Target, an N-acetyltransferase domain-containing protein: MVRLERLRPDHADALLAFERENRAYFARTVPDRGDTFFTPDGFAARLRSLLTEQGLGVCHFHVLIDDEDRLIGRVNLMDVEDGSAELGYRVGESAAGKGVATAAVGAMCELAARAYGLSALTAITTLDNLASRTVLERNAFTPTGELTVDSRPGIAYRRAL

Starting binder, a nanobody: EVQLVESGGGLVQAGGSLRLSCAASGFTVHRHPMGWYRQAPGKQRVVVASISRDGLTLYANSVKGRFTISRDNAKNTVYLQMNSLKPEDTAVYYCARQLRAWSPEAKSWGQGTQVTVSS

The two are predicted to dock like this:
Amino acid sequence: MVRLERLRPDHADALLAFERENRAYFARTVPDRGDTFFTPDGFAARLRSLLTEQGLGVCHFHVLIDDEDRLIGRVNLMDVEDGSAELGYRVGESAAGKGVATAAVGAMCELAARAYGLSALTAITTLDNLASRTVLERNAFTPTGELTVDSRPGIAYRRAL
Amino acid sequence: EVQLVESGGGLVQAGGSLRLSCAASGFTVHRHPMGWYRQAPGKQRVVVASISRDGLTLYANSVKGRFTISRDNAKNTVYLQMNSLKPEDTAVYYCARQLRAWSPEAKSWGQGTQVTVSS
Repeated sequence: MVRLERLRPDHADALLAFERENRAYFARTVPDRGDTFFTPDGFAARLRSLLTEQGLGVCHFHVLIDDEDRLIGRVNLMDVEDGSAELGYRVGESAAGKGVATAAVGAMCELAARAYGLSALTAITTLDNLASRTVLERNAFTPTGELTVDSRPGIAYRRAL
Repeated sequence: EVQLVESGGGLVQAGGSLRLSCAASGFTVHRHPMGWYRQAPGKQRVVVASISRDGLTLYANSVKGRFTISRDNAKNTVYLQMNSLKPEDTAVYYCARQLRAWSPEAKSWGQGTQVTVSS
């Protein structure tokens, strides 16, 4: 069982540890955040920026917590405007392939509708990222068109809430 | 007050290159999804390139491998490098602060810069 917790200042240590542990794993599919991000001061500055944006209502950031109270992922809504937002998520390597991402995105869709009052979510991924596409499609996202993502074939999705 | 000022357009032969610049003021470009749109004569304005807040770049398949969007946070400027230009790239090009990355809609628009590609 997994749960979403809205990002708080006291998540700082666990989140930095999570990002450090999974740095190489995430770099396989997304650009690395750079060395400064992974320093205590650099991360603290980034976290402060995220909390400020969240407080303004332009983004909603969450950490994913497992039943042993371990931080195992992130699930975020970005660019909140006109009743919609872009979904982004990442799940740590140790929790991959266990249905965790599908459950987390499902919980995020429910929270987006009930707590944040959103009517739709969008998402973008590469065509060859079959895991991400499966997660989105299992959560009732449907394709809205193909595009190029960082020089790779990609696809955009939307879900009504 | 938000302003976006495009520059770098002009007349170029097919196969040539142009670099468009978009100087922004009144907001910080790296905090927002930014995009380049184009409007060919008699056609609707369509998105051709986006850069997300996290730096992810998105392109219409028609410009894949030829156009590159980038930003310089110190100069608060967004660029579009356009290589291997074709007559069908002829359009007015607009810089925009987007609602979301790859959105057909935007919060703010520049005035546009003309790009004309001759055969």

The site on the target combines an acidic patch around Asp79, Glu81 and Glu86, the helical residues Arg46 and Glu53, and a strand running through Leu147, Thr148 and Val149 into a loop at Asp150. Residues are numbered sequentially along each chain, not by an antibody scheme. Every structure and outcome here is a computer prediction, with nothing measured in the laboratory.

Q: How does the starting nanobody respond to L58E in CDR2 together with L99H in CDR3?

A: The calculation strongly disfavors the pair. Originally, binder Leu58 rests against target Ile124, Leu147 and Val149, and binder Leu99 lies against target Glu81. The variant cannot be placed reliably, so its contacts are unknown. Pushing a carboxylate into a hydrophobic patch is a plausible cause, though His99 may contribute.

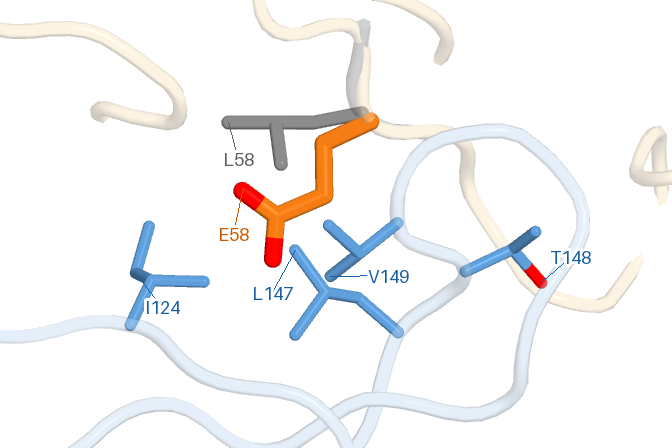
L58E laid onto the earlier pose, with the old side chain gray, the new one orange, and target Ile124, Leu147, Thr148 and Val149 blue. Each close-up shows one of several predicted models, with close polar atoms joined by dashes; a bond that most other predictions lack is treated as absent in the text.

Q: What does T28P, in CDR1, do on its own?

A: It makes binding more likely, by the model, and is carried forward. Neither threonine nor proline here keeps a contact with the target, and binder Leu56 stops touching target Asp150, so the contacts do not explain the gain. Proline restricts the backbone and may steady a useful loop shape.

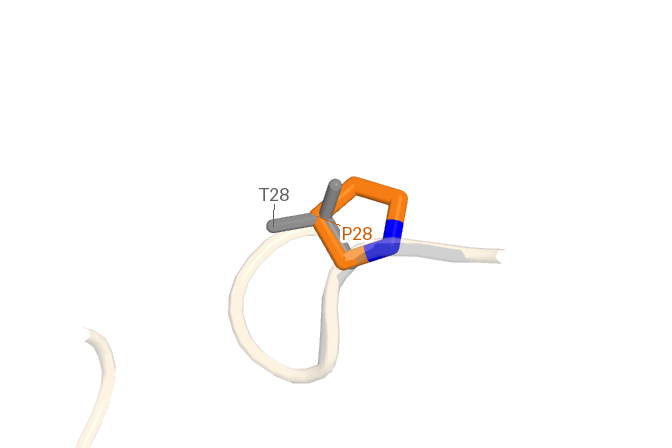
T28P, with the old binder laid onto the new pose and no target residue near enough to draw.

Q: How do the CDR2 replacements R53N and T57Y compare with the best design so far?

A: They are disfavored by the calculation. Binder Arg53 forms salt bridges with target Glu53 and Asp79, whereas the shorter, neutral asparagine only hydrogen-bonds to Asp79. Binder Tyr57 keeps the backbone hydrogen bonds to target Asp150 but loses the one made by threonine's side chain. Either loss could account for the result.

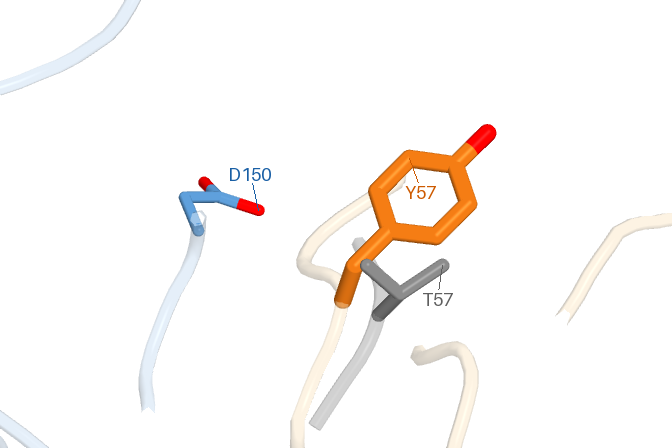
T57Y beside target Asp150.

Q: What happens when R100K exchanges one positive side chain for another in CDR3?

A: Predicted binding becomes less likely, and the replacement is set aside. Both residues lie against target Asp79, Ser84 and Ala85 and hydrogen-bond to the backbone of Asp79 and Glu81. Arginine also bonds to the backbone of target Ser84, while lysine bonds to its side chain. So small a shift does not clearly explain the outcome.

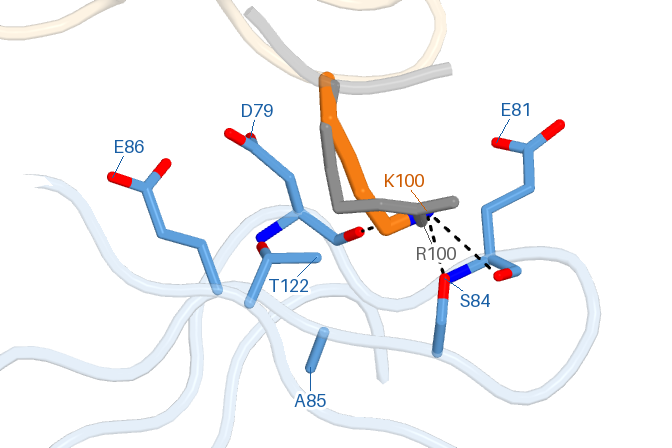
R100K among target Asp79, Glu81, Ser84, Ala85, Glu86 and Thr122.

Q: And what of the same exchange in CDR1, R31K?

A: By the model, this variant is far less likely to bind. Neither side chain has a lasting contact with the target, so the interface offers no explanation. Binder Arg31 might support its own loop in a way that lysine cannot.

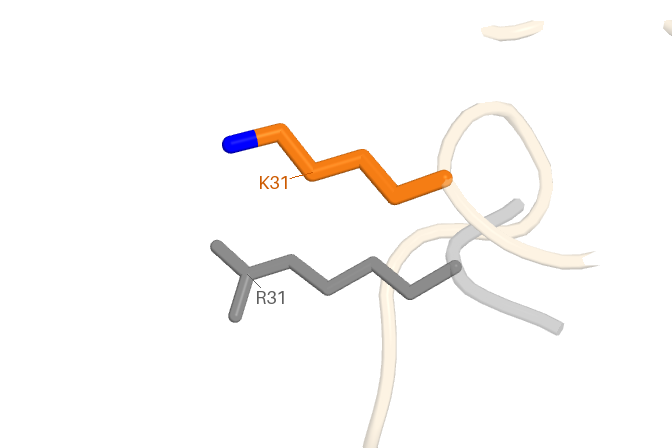
R31K, with no target residue close enough to be shown.

Q: What follows when Q98A and R100K are made together in CDR3?

A: The calculation favors the pair, and both enter the best design so far. Binder position 98 has no persistent target contact before or after, and Lys100 again trades the backbone of target Ser84 for its side chain. Since R100K alone is disfavored on the same background, the benefit traces to Q98A, at least alongside lysine. The smaller alanine may help CDR3 settle against the target.

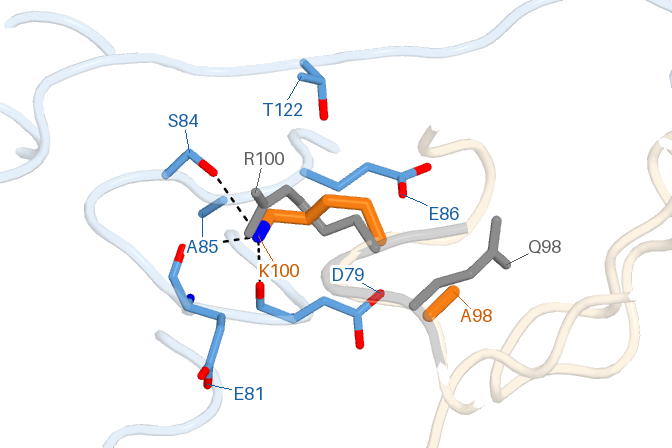
R100K and Q98A, with target Asp79, Glu81, Ser84, Ala85, Glu86 and Thr122.

Q: How does the model judge P33R in CDR1 combined with T57F in CDR2?

A: It finds binding much less likely. Binder Pro33 sits against target Asp79, and arginine in its place forms salt bridges with target Asp79 and Glu86. However, binder Lys100 loses its hold on target Asp79 and Ala85, and Phe57 can bond to target Asp150 only through its backbone. The new arginine may compete with Lys100, although the two replacements are not separated. Added salt bridges do not guarantee a better prediction.

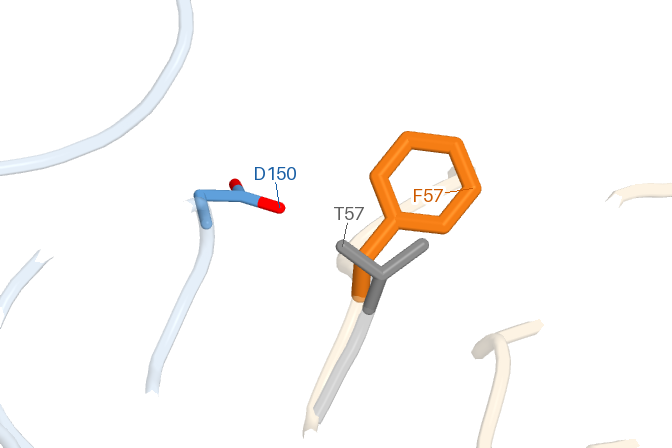
T57F next to target Asp150.

Q: What is the effect of R53K alone in CDR2?

A: The replacement is disfavored by the calculation. In the best design so far, binder Arg53 pairs with target Glu53, while lysine pairs with target Asp79 instead. The charge is unchanged, which suggests that arginine's reach or its broad guanidinium group matters here.

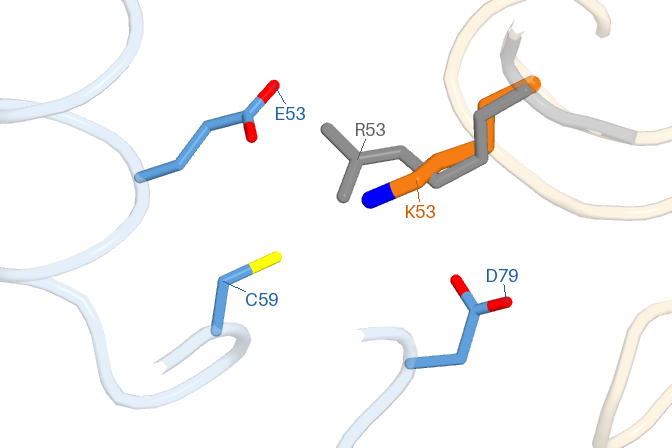
R53K with target Glu53, Cys59 and Asp79.

Q: This round joins Y59F in CDR2 to W102N in CDR3. How does it fare?

A: The pair is heavily disfavored in the calculation. Binder Phe59 keeps tyrosine's backbone hydrogen bond and packing with target Thr148, Asn102 still touches target Leu147, and binder Leu56 regains contact with target Asp150. The partners alone thus explain little. A small polar asparagine probably covers the leucine less well than tryptophan does, but the missing tyrosine hydroxyl could also count.

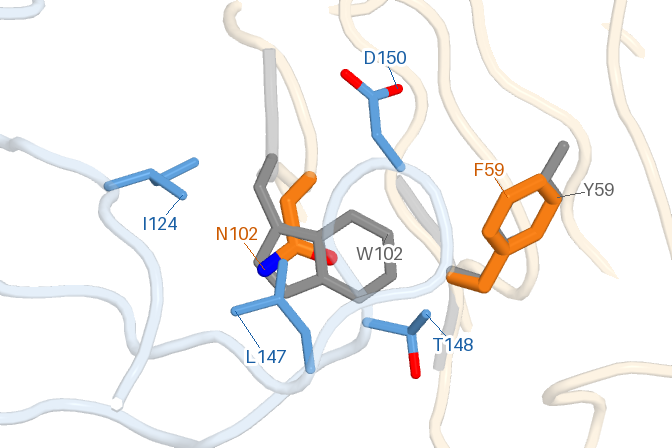
Y59F and W102N near target Ile124, Leu147, Thr148 and Asp150.

Q: What comes of placing an aromatic ring in CDR2 with R53Y?

A: Binding is far less likely, according to the model. The salt bridge from binder Arg53 to target Glu53 disappears, and tyrosine merely grazes target Arg46, Leu50, Glu53, Phe61 and Asp79. The ring seems to give up a charge pair without finding a snug fit in return.

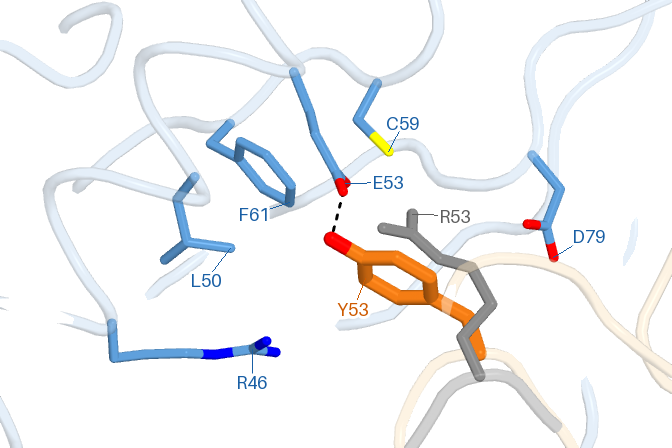
R53Y amid target Arg46, Leu50, Glu53, Cys59, Phe61 and Asp79.

Q: Where do Y59W in CDR2 and W102G in CDR3 leave the design?

A: They leave it strongly disfavored by the calculation. Beforehand, binder Tyr59 lies along target Thr148 and binder Trp102 covers target Leu147. Afterward, the model gives no dependable arrangement of the complex. Glycine removes a large hydrophobic surface and may loosen CDR3, while tryptophan at 59 may crowd the target strand.

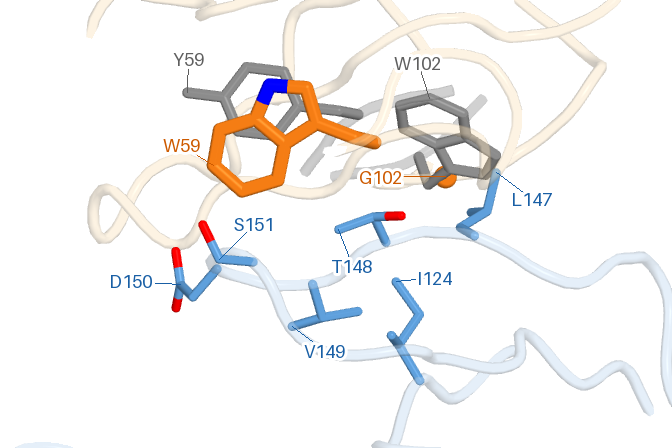
Y59W and W102G, with target Ile124 and the stretch from Leu147 to Ser151.

Q: L58M swaps one hydrophobic CDR2 side chain for another. What is the result?

A: The model makes this variant less likely to bind. Methionine retains leucine's contacts with target Leu147 and Val149 but not with Ile124. Nearby, binder Thr57 loses a backbone hydrogen bond to target Asp150, while binder Leu56 comes to rest against that aspartate. Leucine's branched shape may seat this part of CDR2 better than a flexible chain does.

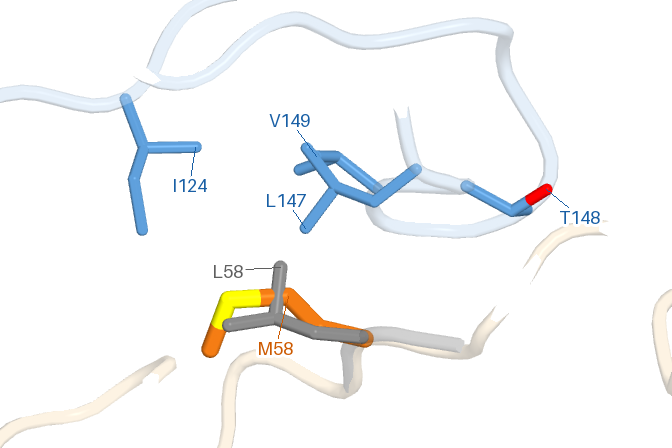
L58M facing target Ile124, Leu147, Thr148 and Val149.

Q: How does T57H in CDR2 perform alongside K107A in CDR3?

A: The combination is favored by the calculation and becomes the best design so far. Like threonine, and unlike tyrosine or phenylalanine, binder His57 hydrogen-bonds to target Asp150 through its side chain as well as its backbone. Binder Lys107 packs and forms a salt bridge with target Glu81, which alanine hardly reaches, but binder Arg97 takes over the bridge. Both polar links therefore survive, and the gain cannot be assigned to either replacement alone.

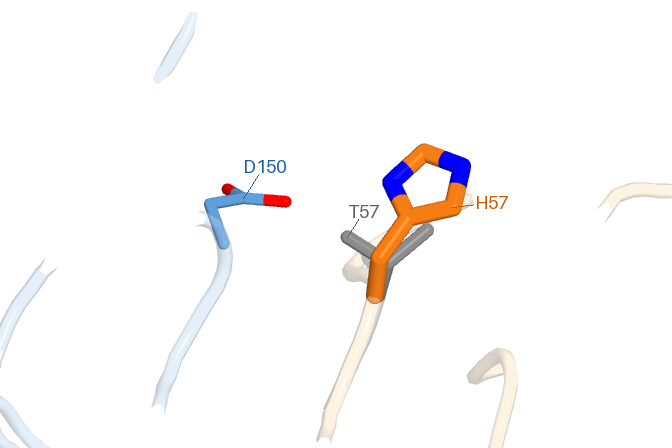
T57H alongside target Asp150.

Q: What does the calculation make of R31N in CDR1 plus W102M in CDR3?

A: It disfavors them by a wide margin. Binder residue 31 only brushes target Glu53 in either form, and Met102 meets target Leu147 as tryptophan does. Elsewhere, binder Leu58 gains contact with target Ile124, but the bridge from binder Arg97 to target Glu81 breaks, and binder Asn61 and Lys100 lose hydrogen bonds to the target backbone at Thr148 and Asp79, respectively. Such scattered changes suggest a shifted fit, which either replacement might cause.

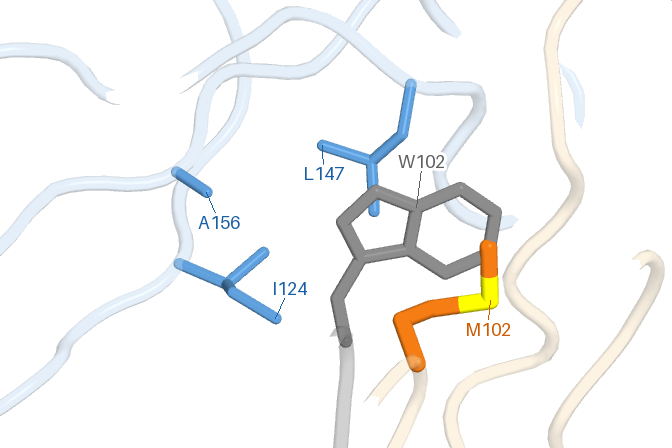
W102M with target Ile124, Leu147 and Ala156.

Q: What happens when R53Y is accompanied by D54G, its neighbor in CDR2?

A: The variant is less likely to bind, by the model, than the best design so far. In place of arginine's salt bridge, binder Tyr53 hydrogen-bonds to target Glu53 and nestles against Cys59, Met78 and Asp79. Glycine gives up binder Asp54's faint contacts with target Arg46 and Met78. Binder Leu58 reaches target Ile124, while binder Lys100 exchanges packing for a salt bridge at target Asp79 and loses its bond to the Ser84 backbone. Glycine may make room for the ring, but the new contacts apparently do not repay the losses.

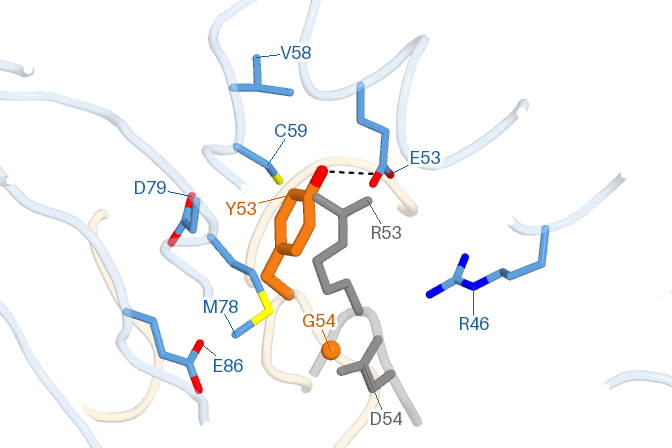
R53Y and D54G among target residues including Arg46, Glu53, Cys59, Met78 and Asp79.

Q: How do the branched CDR2 replacements R53I and L58V fare together?

A: Computed binding is much less likely. Binder Arg53 ordinarily pairs with target Glu53, and binder Leu58 leans on target Leu147 and Val149, but the variant yields no trustworthy pose to compare. Isoleucine cannot form a salt bridge and valine has less reach than leucine, so both may play a part.

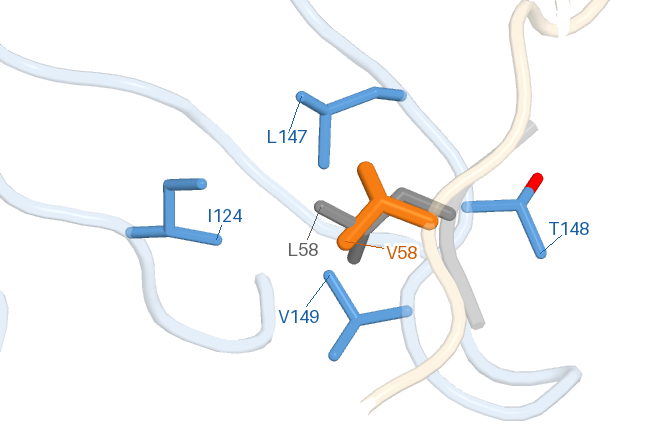
L58V with target Ile124, Leu147, Thr148 and Val149.

The best design overall carries T28P, T57H, Q98A, R100K and K107A. The calculation strongly favors it over the start, and its interface is predicted with confidence.

Its sequence: EVQLVESGGGLVQAGGSLRLSCAASGFPVHRHPMGWYRQAPGKQRVVVASISRDGLHLYANSVKGRFTISRDNAKNTVYLQMNSLKPEDTAVYYCARALKAWSPEAASWGQGTQVTVSS

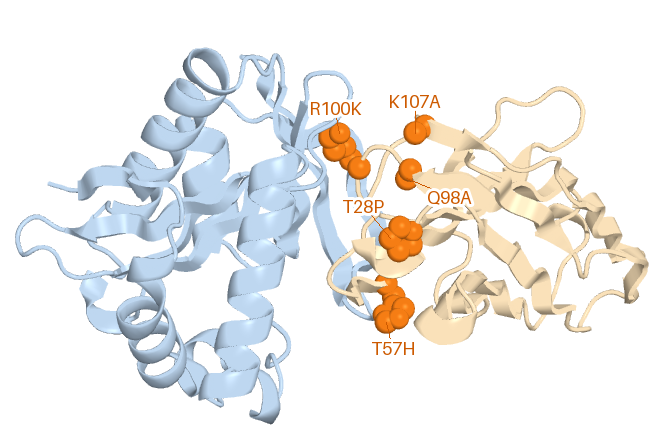
The whole final complex, with the target pale blue, the binder pale orange, and side chains that differ from the start as orange spheres.

Along the target's strand, the predictions favor backbone pairing supported by hydrophobic cover. Binder His57 and Tyr59 pair with the backbone of target Asp150 and Thr148, respectively, and framework residues Asn61 and Lys64 also meet that threonine. Binder position 57 appears to suit a side chain that hydrogen-bonds to Asp150 as well. Leucine is preferred at binder position 58, against target Leu147 and Val149. Binder Trp102 also covers Leu147, and every variant replacing it is strongly disfavored, though always with another edit present.

At the acidic parts of the site, the predictions favor well-placed positive charges: binder Arg53 for target Glu53, binder Arg97 for target Glu81, and binder Lys100, accompanied by Ala98, for the target backbone at Asp79, Glu81 and Ser84. Binder Pro33 and Leu99 pack around this patch, and the backbone of binder Ala101 bonds to target Glu86. Away from close contact, the model prefers Pro28 and Arg31 in the binder.

The predictions argue against replacing binder Arg53 or Leu58, even with similar residues. Less certainly, because the edits come in pairs, they also argue against shrinking Trp102, putting an acid on the hydrophobic patch, or adding a charge that disturbs the hydrogen bonds of Lys100.